# Fitting a nanobody to ribosomal protein bS6

The surface in question is a face of the beta sheet of small ribosomal subunit protein bS6, together with its neighbouring loops. Aromatic and aliphatic side chains lie there among charged ones. Every structure and binding outcome here is computed, with nothing measured at the bench.

Target: MRQYELMIILDPSQDERTVAPSLDKFLEVVRKDKGDVVKVDVWGKRRLAYPINKKEEGIYAVIDLKCESATVLELDRVLNLNDGVLRTKVLRLDK

Starting nanobody: QLQLVETGGGLVKPGGSLRLSCVVSGFSISDLQLAWVRQAPGKELEWVSSIDVEDGSTYYEDSVKGRFTISTDNAKNTLYLQMSSLKPEDTAVYYCARLLWKVPRSTSGVYHWGQGTQVTVSS

Folding the sequences together gives this model.
Amino acid sequence: MRQYELMIILDPSQDERTVAPSLDKFLEVVRKDKGDVVKVDVWGKRRLAYPINKKEEGIYAVIDLKCESATVLELDRVLNLNDGVLRTKVLRLDK
Amino acid sequence: QLQLVETGGGLVKPGGSLRLSCVVSGFSISDLQLAWVRQAPGKELEWVSSIDVEDGSTYYEDSVKGRFTISTDNAKNTLYLQMSSLKPEDTAVYYCARLLWKVPRSTSGVYHWGQGTQVTVSS
Repeated sequence: MRQYELMIILDPSQDERTVAPSLDKFLEVVRKDKGDVVKVDVWGKRRLAYPINKKEEGIYAVIDLKCESATVLELDRVLNLNDGVLRTKVLRLDK
Repeated sequence: QLQLVETGGGLVKPGGSLRLSCVVSGFSISDLQLAWVRQAPGKELEWVSSIDVEDGSTYYEDSVKGRFTISTDNAKNTLYLQMSSLKPEDTAVYYCARLLWKVPRSTSGVYHWGQGTQVTVSS
């Protein structure tokens, strides 16, 4: 298992208070694969450097994971099928 | 865990030069949106310079343009700020900062901070 950081930019129309609960169902893929969701850090709404889907803001969430690479790739795939997700970025920690 | 450690600060005369270093651990710097941010005594945080993770473009606050140069060394996982023609108004604590991805170059988008290194420009 490796450590990953998953940054998610969400549609700004969402309620920041419901972001962590709404992400929790996606994070079940990590738990089912015996991975660990180390931290869910909801930063809230921020201006974007340039518009994404005509949105000038996005809600940022950062998730720290300990899991297999296949698990984080599947999580990334299913998140990007969701209309409320503008962008994602997966980074692997170097140890 | 991501760690950002700044070195290279010190006392220097007006017109002098310093090179700041920020050693990064936990991630490759080629994956991060990085910046230098400073805070002068009694003043608010000020974004100084950034390097764009996607294309390597460099950006500078107007008052340092032409005097400061931001760069990276991927082999050493280190960010640099070469400062020349230093002025007393450049006196500040300088921070290495990681910005949120796709956020404007500003202090409001800083996700991780270094500890800071003091630069004092004085006769």

Residues are numbered sequentially along each chain, without an antibody numbering scheme. Each step mutates the binder, starting from the best design so far, and is judged against that design.

## CDR3 and the target loop

Problem: Does the variant with K102G and S108D, both in CDR3, gain or lose predicted affinity?

Solution: It gains predicted affinity, and both mutations carry forward. Glycine gives up the lysine's packing against target I9 and Y50 and its hydrogen bond to Y50, but keeps the backbone bond to A49. Aspartate 108 only grazes target W43 and R46. A more flexible loop or a negative charge near that arginine might help; this step cannot separate them.

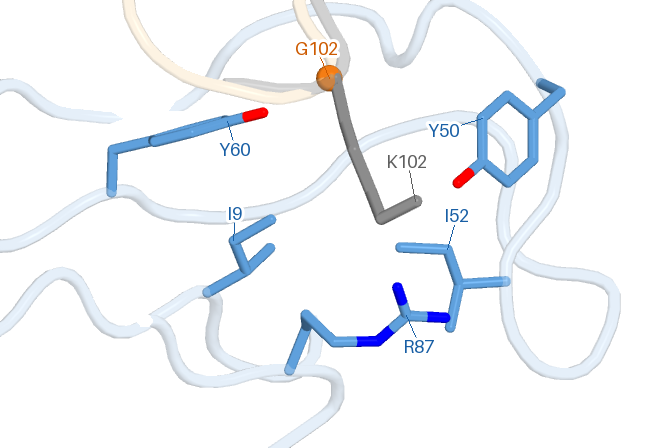
K102G is shown with the old side chain gray, the new residue orange, and target I9, Y50, I52, Y60 and R87 blue. Each close-up shows one of several predicted models, with close polar atoms joined by dashes; the text follows the consensus of the predictions, so the two can differ.

## CDR1 and its CDR3 neighbours

Problem: Is the predicted effect of F27K with V103F on affinity positive, negative or null?

Solution: Strongly negative, with no reliable placement of the binder. F27 in CDR1 normally rests against target E5, L91, R92 and L93, and binder V103 against target Y60. Lysine may suit the leucines poorly, or phenylalanine may crowd CDR3.

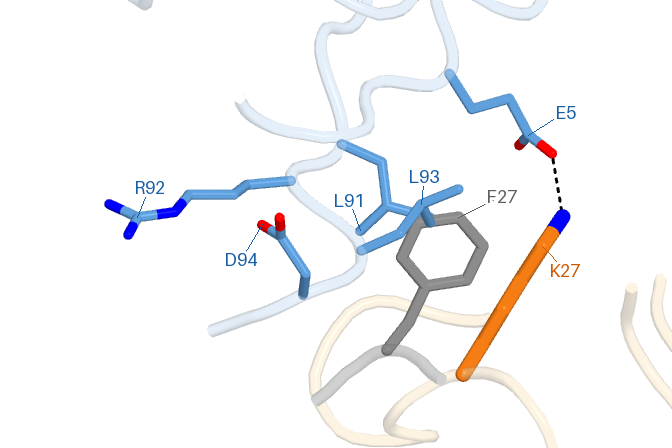
F27K is shown beside target E5 and L91 through D94.

Problem: What do G26W and V110Q together do to modelled binding strength?

Solution: It falls sharply in the model, and the binding position becomes uncertain. Binder G26 ordinarily forms a backbone hydrogen bond with target D94, while binder V110 brushes target W43. Tryptophan might disfavor a backbone shape that glycine permits, though either mutation could be responsible.

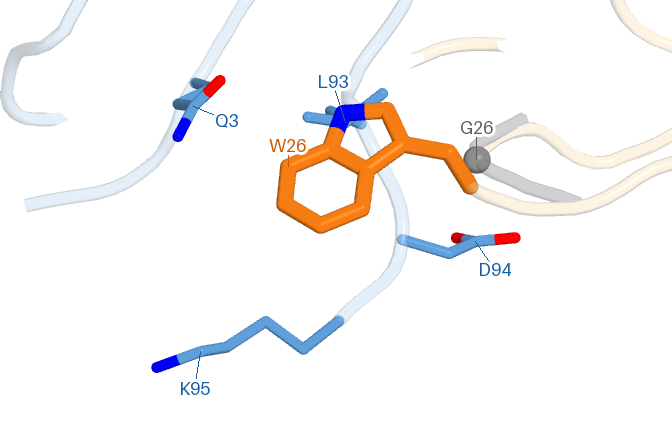
G26W, laid onto the earlier design's pose, appears near target Q3, L93, D94 and K95.

Problem: Do F27W, D31E and Y111F hurt predicted binding?

Solution: Yes, badly, conservative as they look. Tryptophan 27 keeps target E5 and L93 but loses L91 and R92, while glutamate 31 still meets L91. Phenylalanine 111 stays on target W43 and V62 and reaches E5, but lacks the hydroxyl that bonds to D41. No single mutation can take the blame.

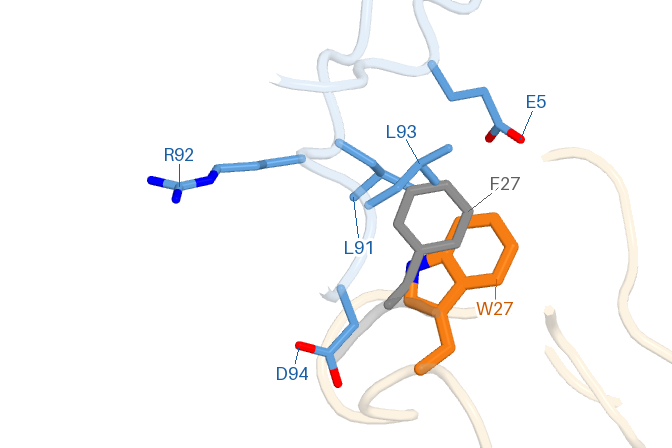
F27W is shown with target E5 and L91 through D94.

## The base of CDR3

Problem: Does R98V, at the start of CDR3, gain or lose predicted affinity?

Solution: It is predicted to lose a great deal, and no convincing complex forms. Valine cannot make the arginine's salt bridge to target E5, which suggests that this charge pair helps anchor the loop.

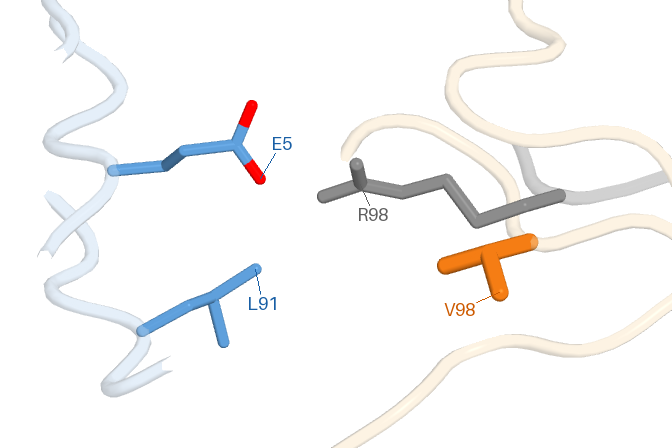
R98V is shown with target E5 and L91.

Problem: Is the computed effect of Y111R on affinity positive, negative or null?

Solution: Negative. Tyrosine covers target D41, W43 and V62 and hydrogen bonds to D41. Arginine retains W43 but trades the others for salt bridges to target E5 and D64. Those charge pairs apparently do not repay the loss of the tyrosine's fit.

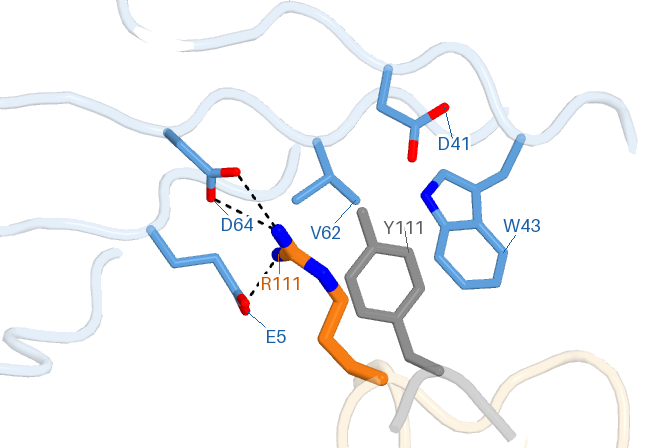
Y111R is shown among target E5, D41, W43, V62 and D64.

Problem: How does Y111I affect binding strength in the model?

Solution: Predicted strength decreases. Isoleucine touches target W43 but loses D41 and V62. Hydrophobic character alone seems insufficient here, perhaps because a short, branched side chain lacks the tyrosine's reach.

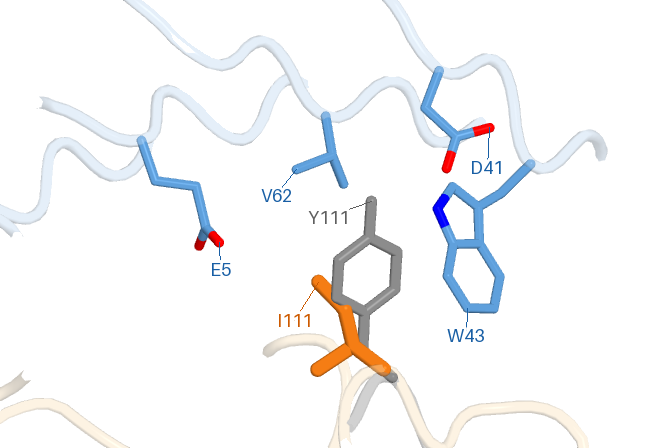
Y111I is shown with target E5, D41, W43 and V62.

## The middle of CDR3, with CDR1

Problem: Do S28I in CDR1 and P104A and R105G in CDR3 hurt predicted binding?

Solution: No, they help, and all three carry forward. Unlike proline, alanine has a backbone NH. Position 104 now makes a backbone hydrogen bond with target R47, while giving up L48 and A49, and binder V103 gains a backbone bond to target Y60. Glycine 105 skims target R47, where arginine had no lasting partner. Position 28 loses its bond to target D94, as does binder Y111 to target D41. Better backbone pairing is a plausible cause, though no mutation is isolated.

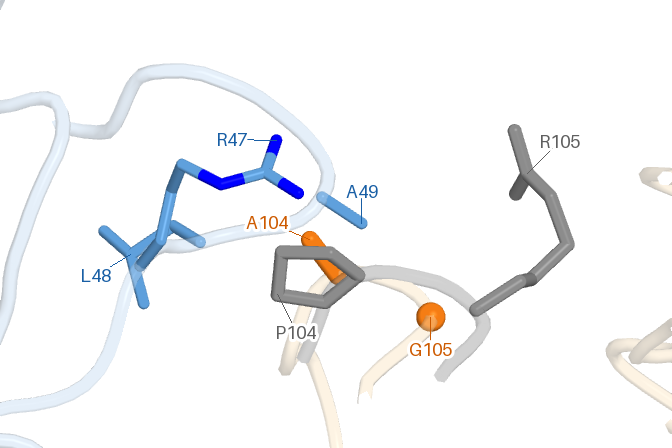
P104A and R105G are shown along target R47, L48 and A49.

Problem: Does G102W gain or lose predicted affinity?

Solution: The predicted loss is large. The backbone bond to target A49 disappears, and neighbouring binder W101 leaves target I9, R87 and T88. A bulky ring probably keeps this turn from settling against the target.

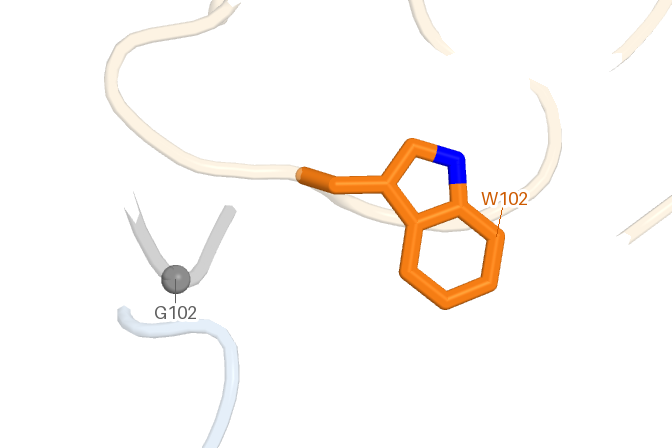
G102W is shown with the old binder laid onto the new pose.

Problem: Is the expected effect of V103L with D108S on affinity positive, negative or null?

Solution: Negative. Leucine still lies against target R46 and Y60, but the backbone bonds from binder 103, 104 and 108 to target Y60, R47 and R46 vanish. Either the longer side chain or the missing aspartate may shift the loop.

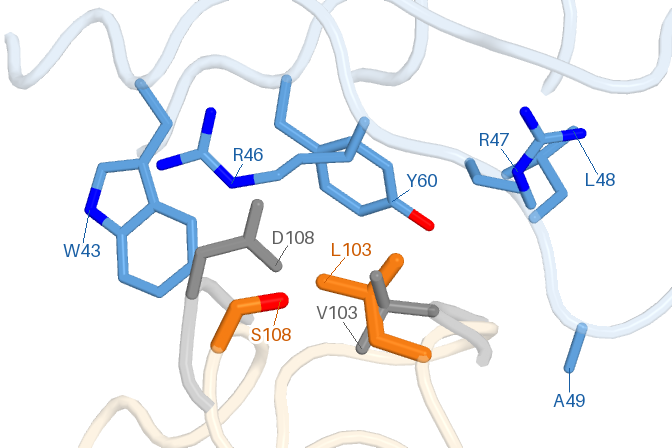
V103L and D108S are shown with target W43, R46 through A49, and Y60.

Problem: What do L100V and A104M do to computed binding strength?

Solution: It drops steeply in the prediction. The shorter valine keeps target W43 and Y60 but misses M7. Methionine loses alanine's packing and backbone bond with target R47 and merely grazes A49. Either loss could matter.

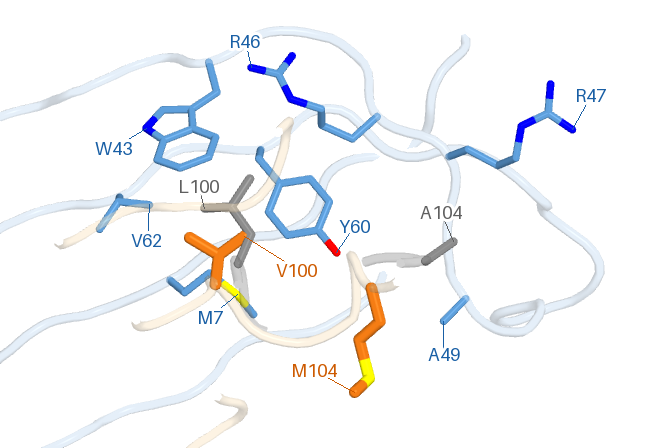
L100V and A104M are shown with target residues including M7, W43, R47, A49 and Y60.

Problem: Do R98N, V103Q and A104E hurt predicted binding?

Solution: Yes, they do. The salt bridge to target E5 goes, as does position 104's backbone bond to target R47. Glutamine hydrogen bonds to target R47 and Y60, and glutamate to Y50. A complex can thus be modelled without binder R98, but the new bonds apparently fall short of compensating.

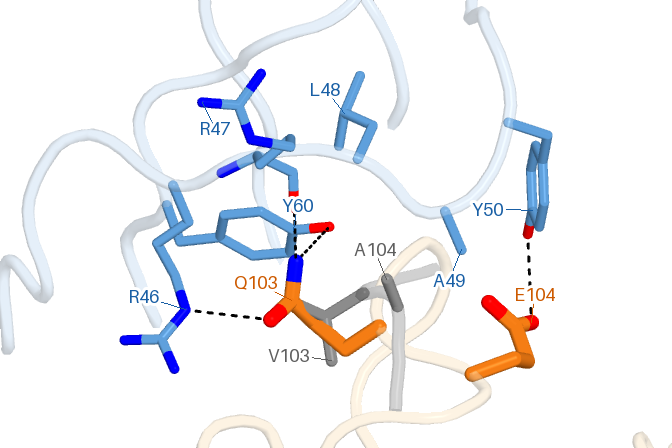
V103Q and A104E are shown with target R46 through Y50, and Y60.

Problem: Does the variant with L32H in CDR1 and G109V in CDR3 gain or lose predicted affinity?

Solution: It loses predicted affinity. Histidine, like leucine, hardly reaches target L91. Valine presses on target R46, which glycine only brushes, while binder V103 loses that residue and its backbone bond to target Y60. The new contact may displace more useful ones.

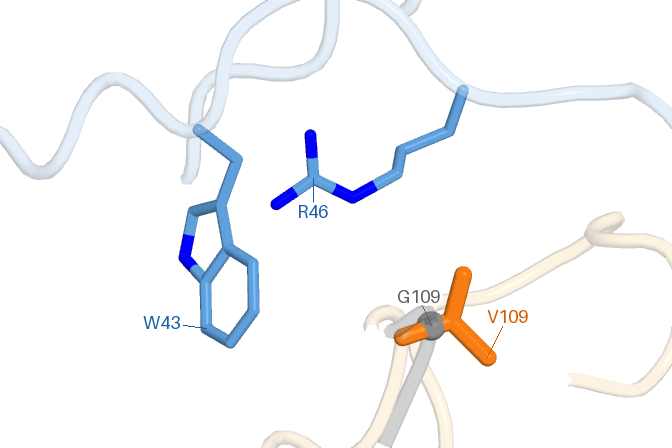
G109V is shown beside target W43 and R46.

Problem: Is the modelled effect of V103F with D108S on affinity positive, negative or null?

Solution: Strongly negative. Position 103 loses its hold on target R46 and Y60, and the backbone bonds to target R46 and R47 also go. The earlier leucine variant shares D108S and suffers less, so phenylalanine accounts for the extra damage, probably through its bulk.

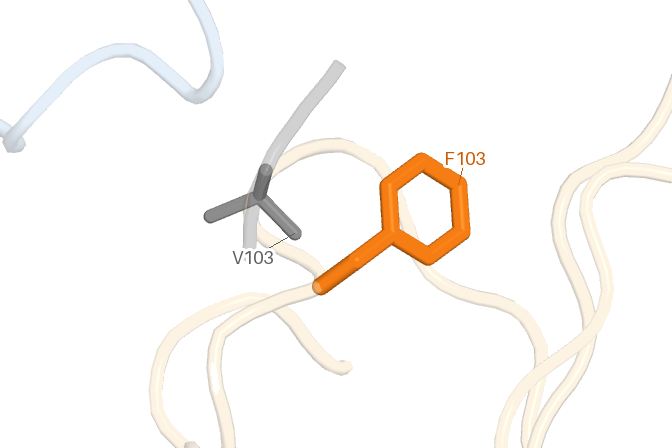
V103F is shown with the old binder laid onto the new pose.

## CDR3 over the sheet

Problem: How do I28S and W101S affect predicted binding strength?

Solution: It is essentially unaffected, so the best design so far stands. Neither residue at 28 holds a stable contact here. Serine 101 gives up target I9, R87, T88 and K89, but meets M7 and keeps the backbone bond to Y60. The tryptophan's broad packing may be worth less than it looks.

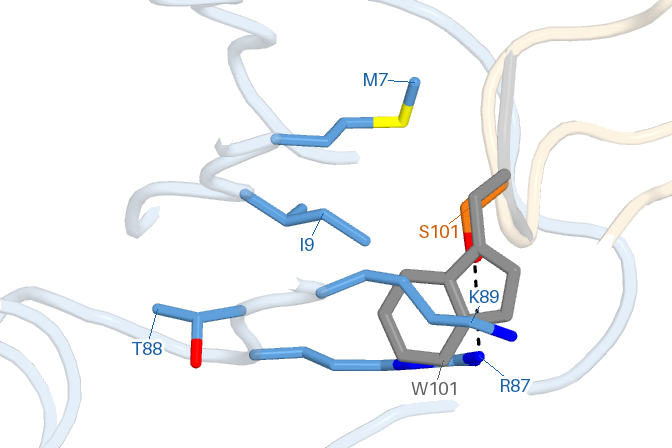
W101S is shown with target M7, I9, R87, T88 and K89.

Problem: Does W101F hurt predicted binding?

Solution: No, it helps, and it carries forward. Phenylalanine retains target R87, K89 and the backbone bond to Y60, exchanging I9 and T88 for M7. Binder D108 also gains a salt bridge to target R46. The smaller ring may seat more easily while still supplying packing that serine cannot.

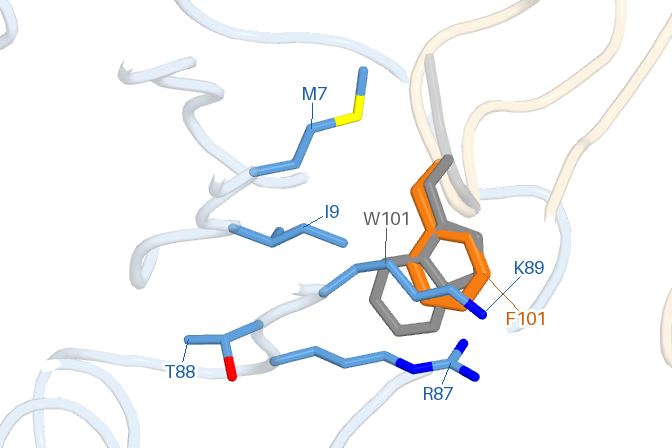
W101F is shown with target M7, I9, R87, T88 and K89.

Problem: Does the variant with F101R and A104I gain or lose predicted affinity?

Solution: It loses heavily in the prediction, leaving no dependable binding position. Arginine may be repelled by target R87 and K89, where the ring normally rests, and isoleucine may obstruct backbone pairing with target R47.

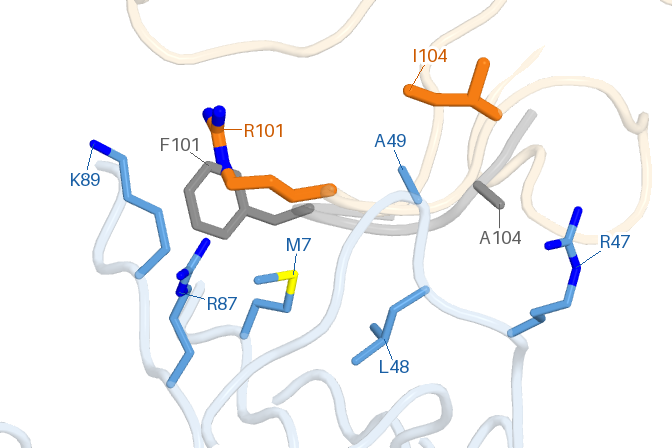
F101R and A104I are shown with target M7, R47 through A49, R87 and K89.

## The whole interface

The best design overall carries S28I, W101F, K102G, P104A, R105G and S108D. Its interface is modelled with confidence, and it is predicted to bind far better than the start.

Final nanobody: QLQLVETGGGLVKPGGSLRLSCVVSGFIISDLQLAWVRQAPGKELEWVSSIDVEDGSTYYEDSVKGRFTISTDNAKNTLYLQMSSLKPEDTAVYYCARLLFGVAGSTDGVYHWGQGTQVTVSS

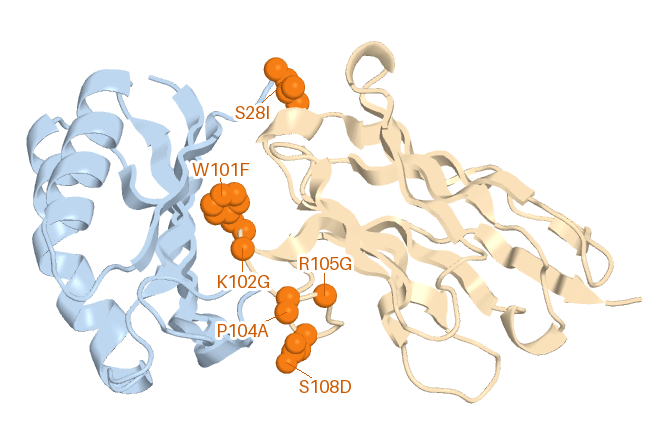
The final complex has the target pale blue, the binder pale orange, and side chains that differ from the start as orange spheres.

What, then, does this target want? The predictions favor a CDR3 whose backbone lies close enough to hydrogen bond with target R46, R47, A49 and Y60. Compact binder residues suit that approach: glycine at 102, valine at 103 and alanine at 104. Beside them, leucine at 100, phenylalanine at 101 and tyrosine at 111 cover the nonpolar patch around target M7, W43, Y60 and V62.

Complementary charges surround this core, with binder R98, D108 and E54 pairing with target E5, R46 and K89, respectively. In CDR1, G26 bonds to the backbone of target D94, and binder F27 rests on target L91 and L93.

The predictions disfavor large rings at binder 102 or 103, removal of the arginine at 98, and arginine or isoleucine at 111. Larger residues at 104 and replacements at 26 or 27 also fare poorly, though they are seen only alongside other mutations. Above all, avoid adding side-chain contacts at the cost of the loop's backbone hydrogen bonds.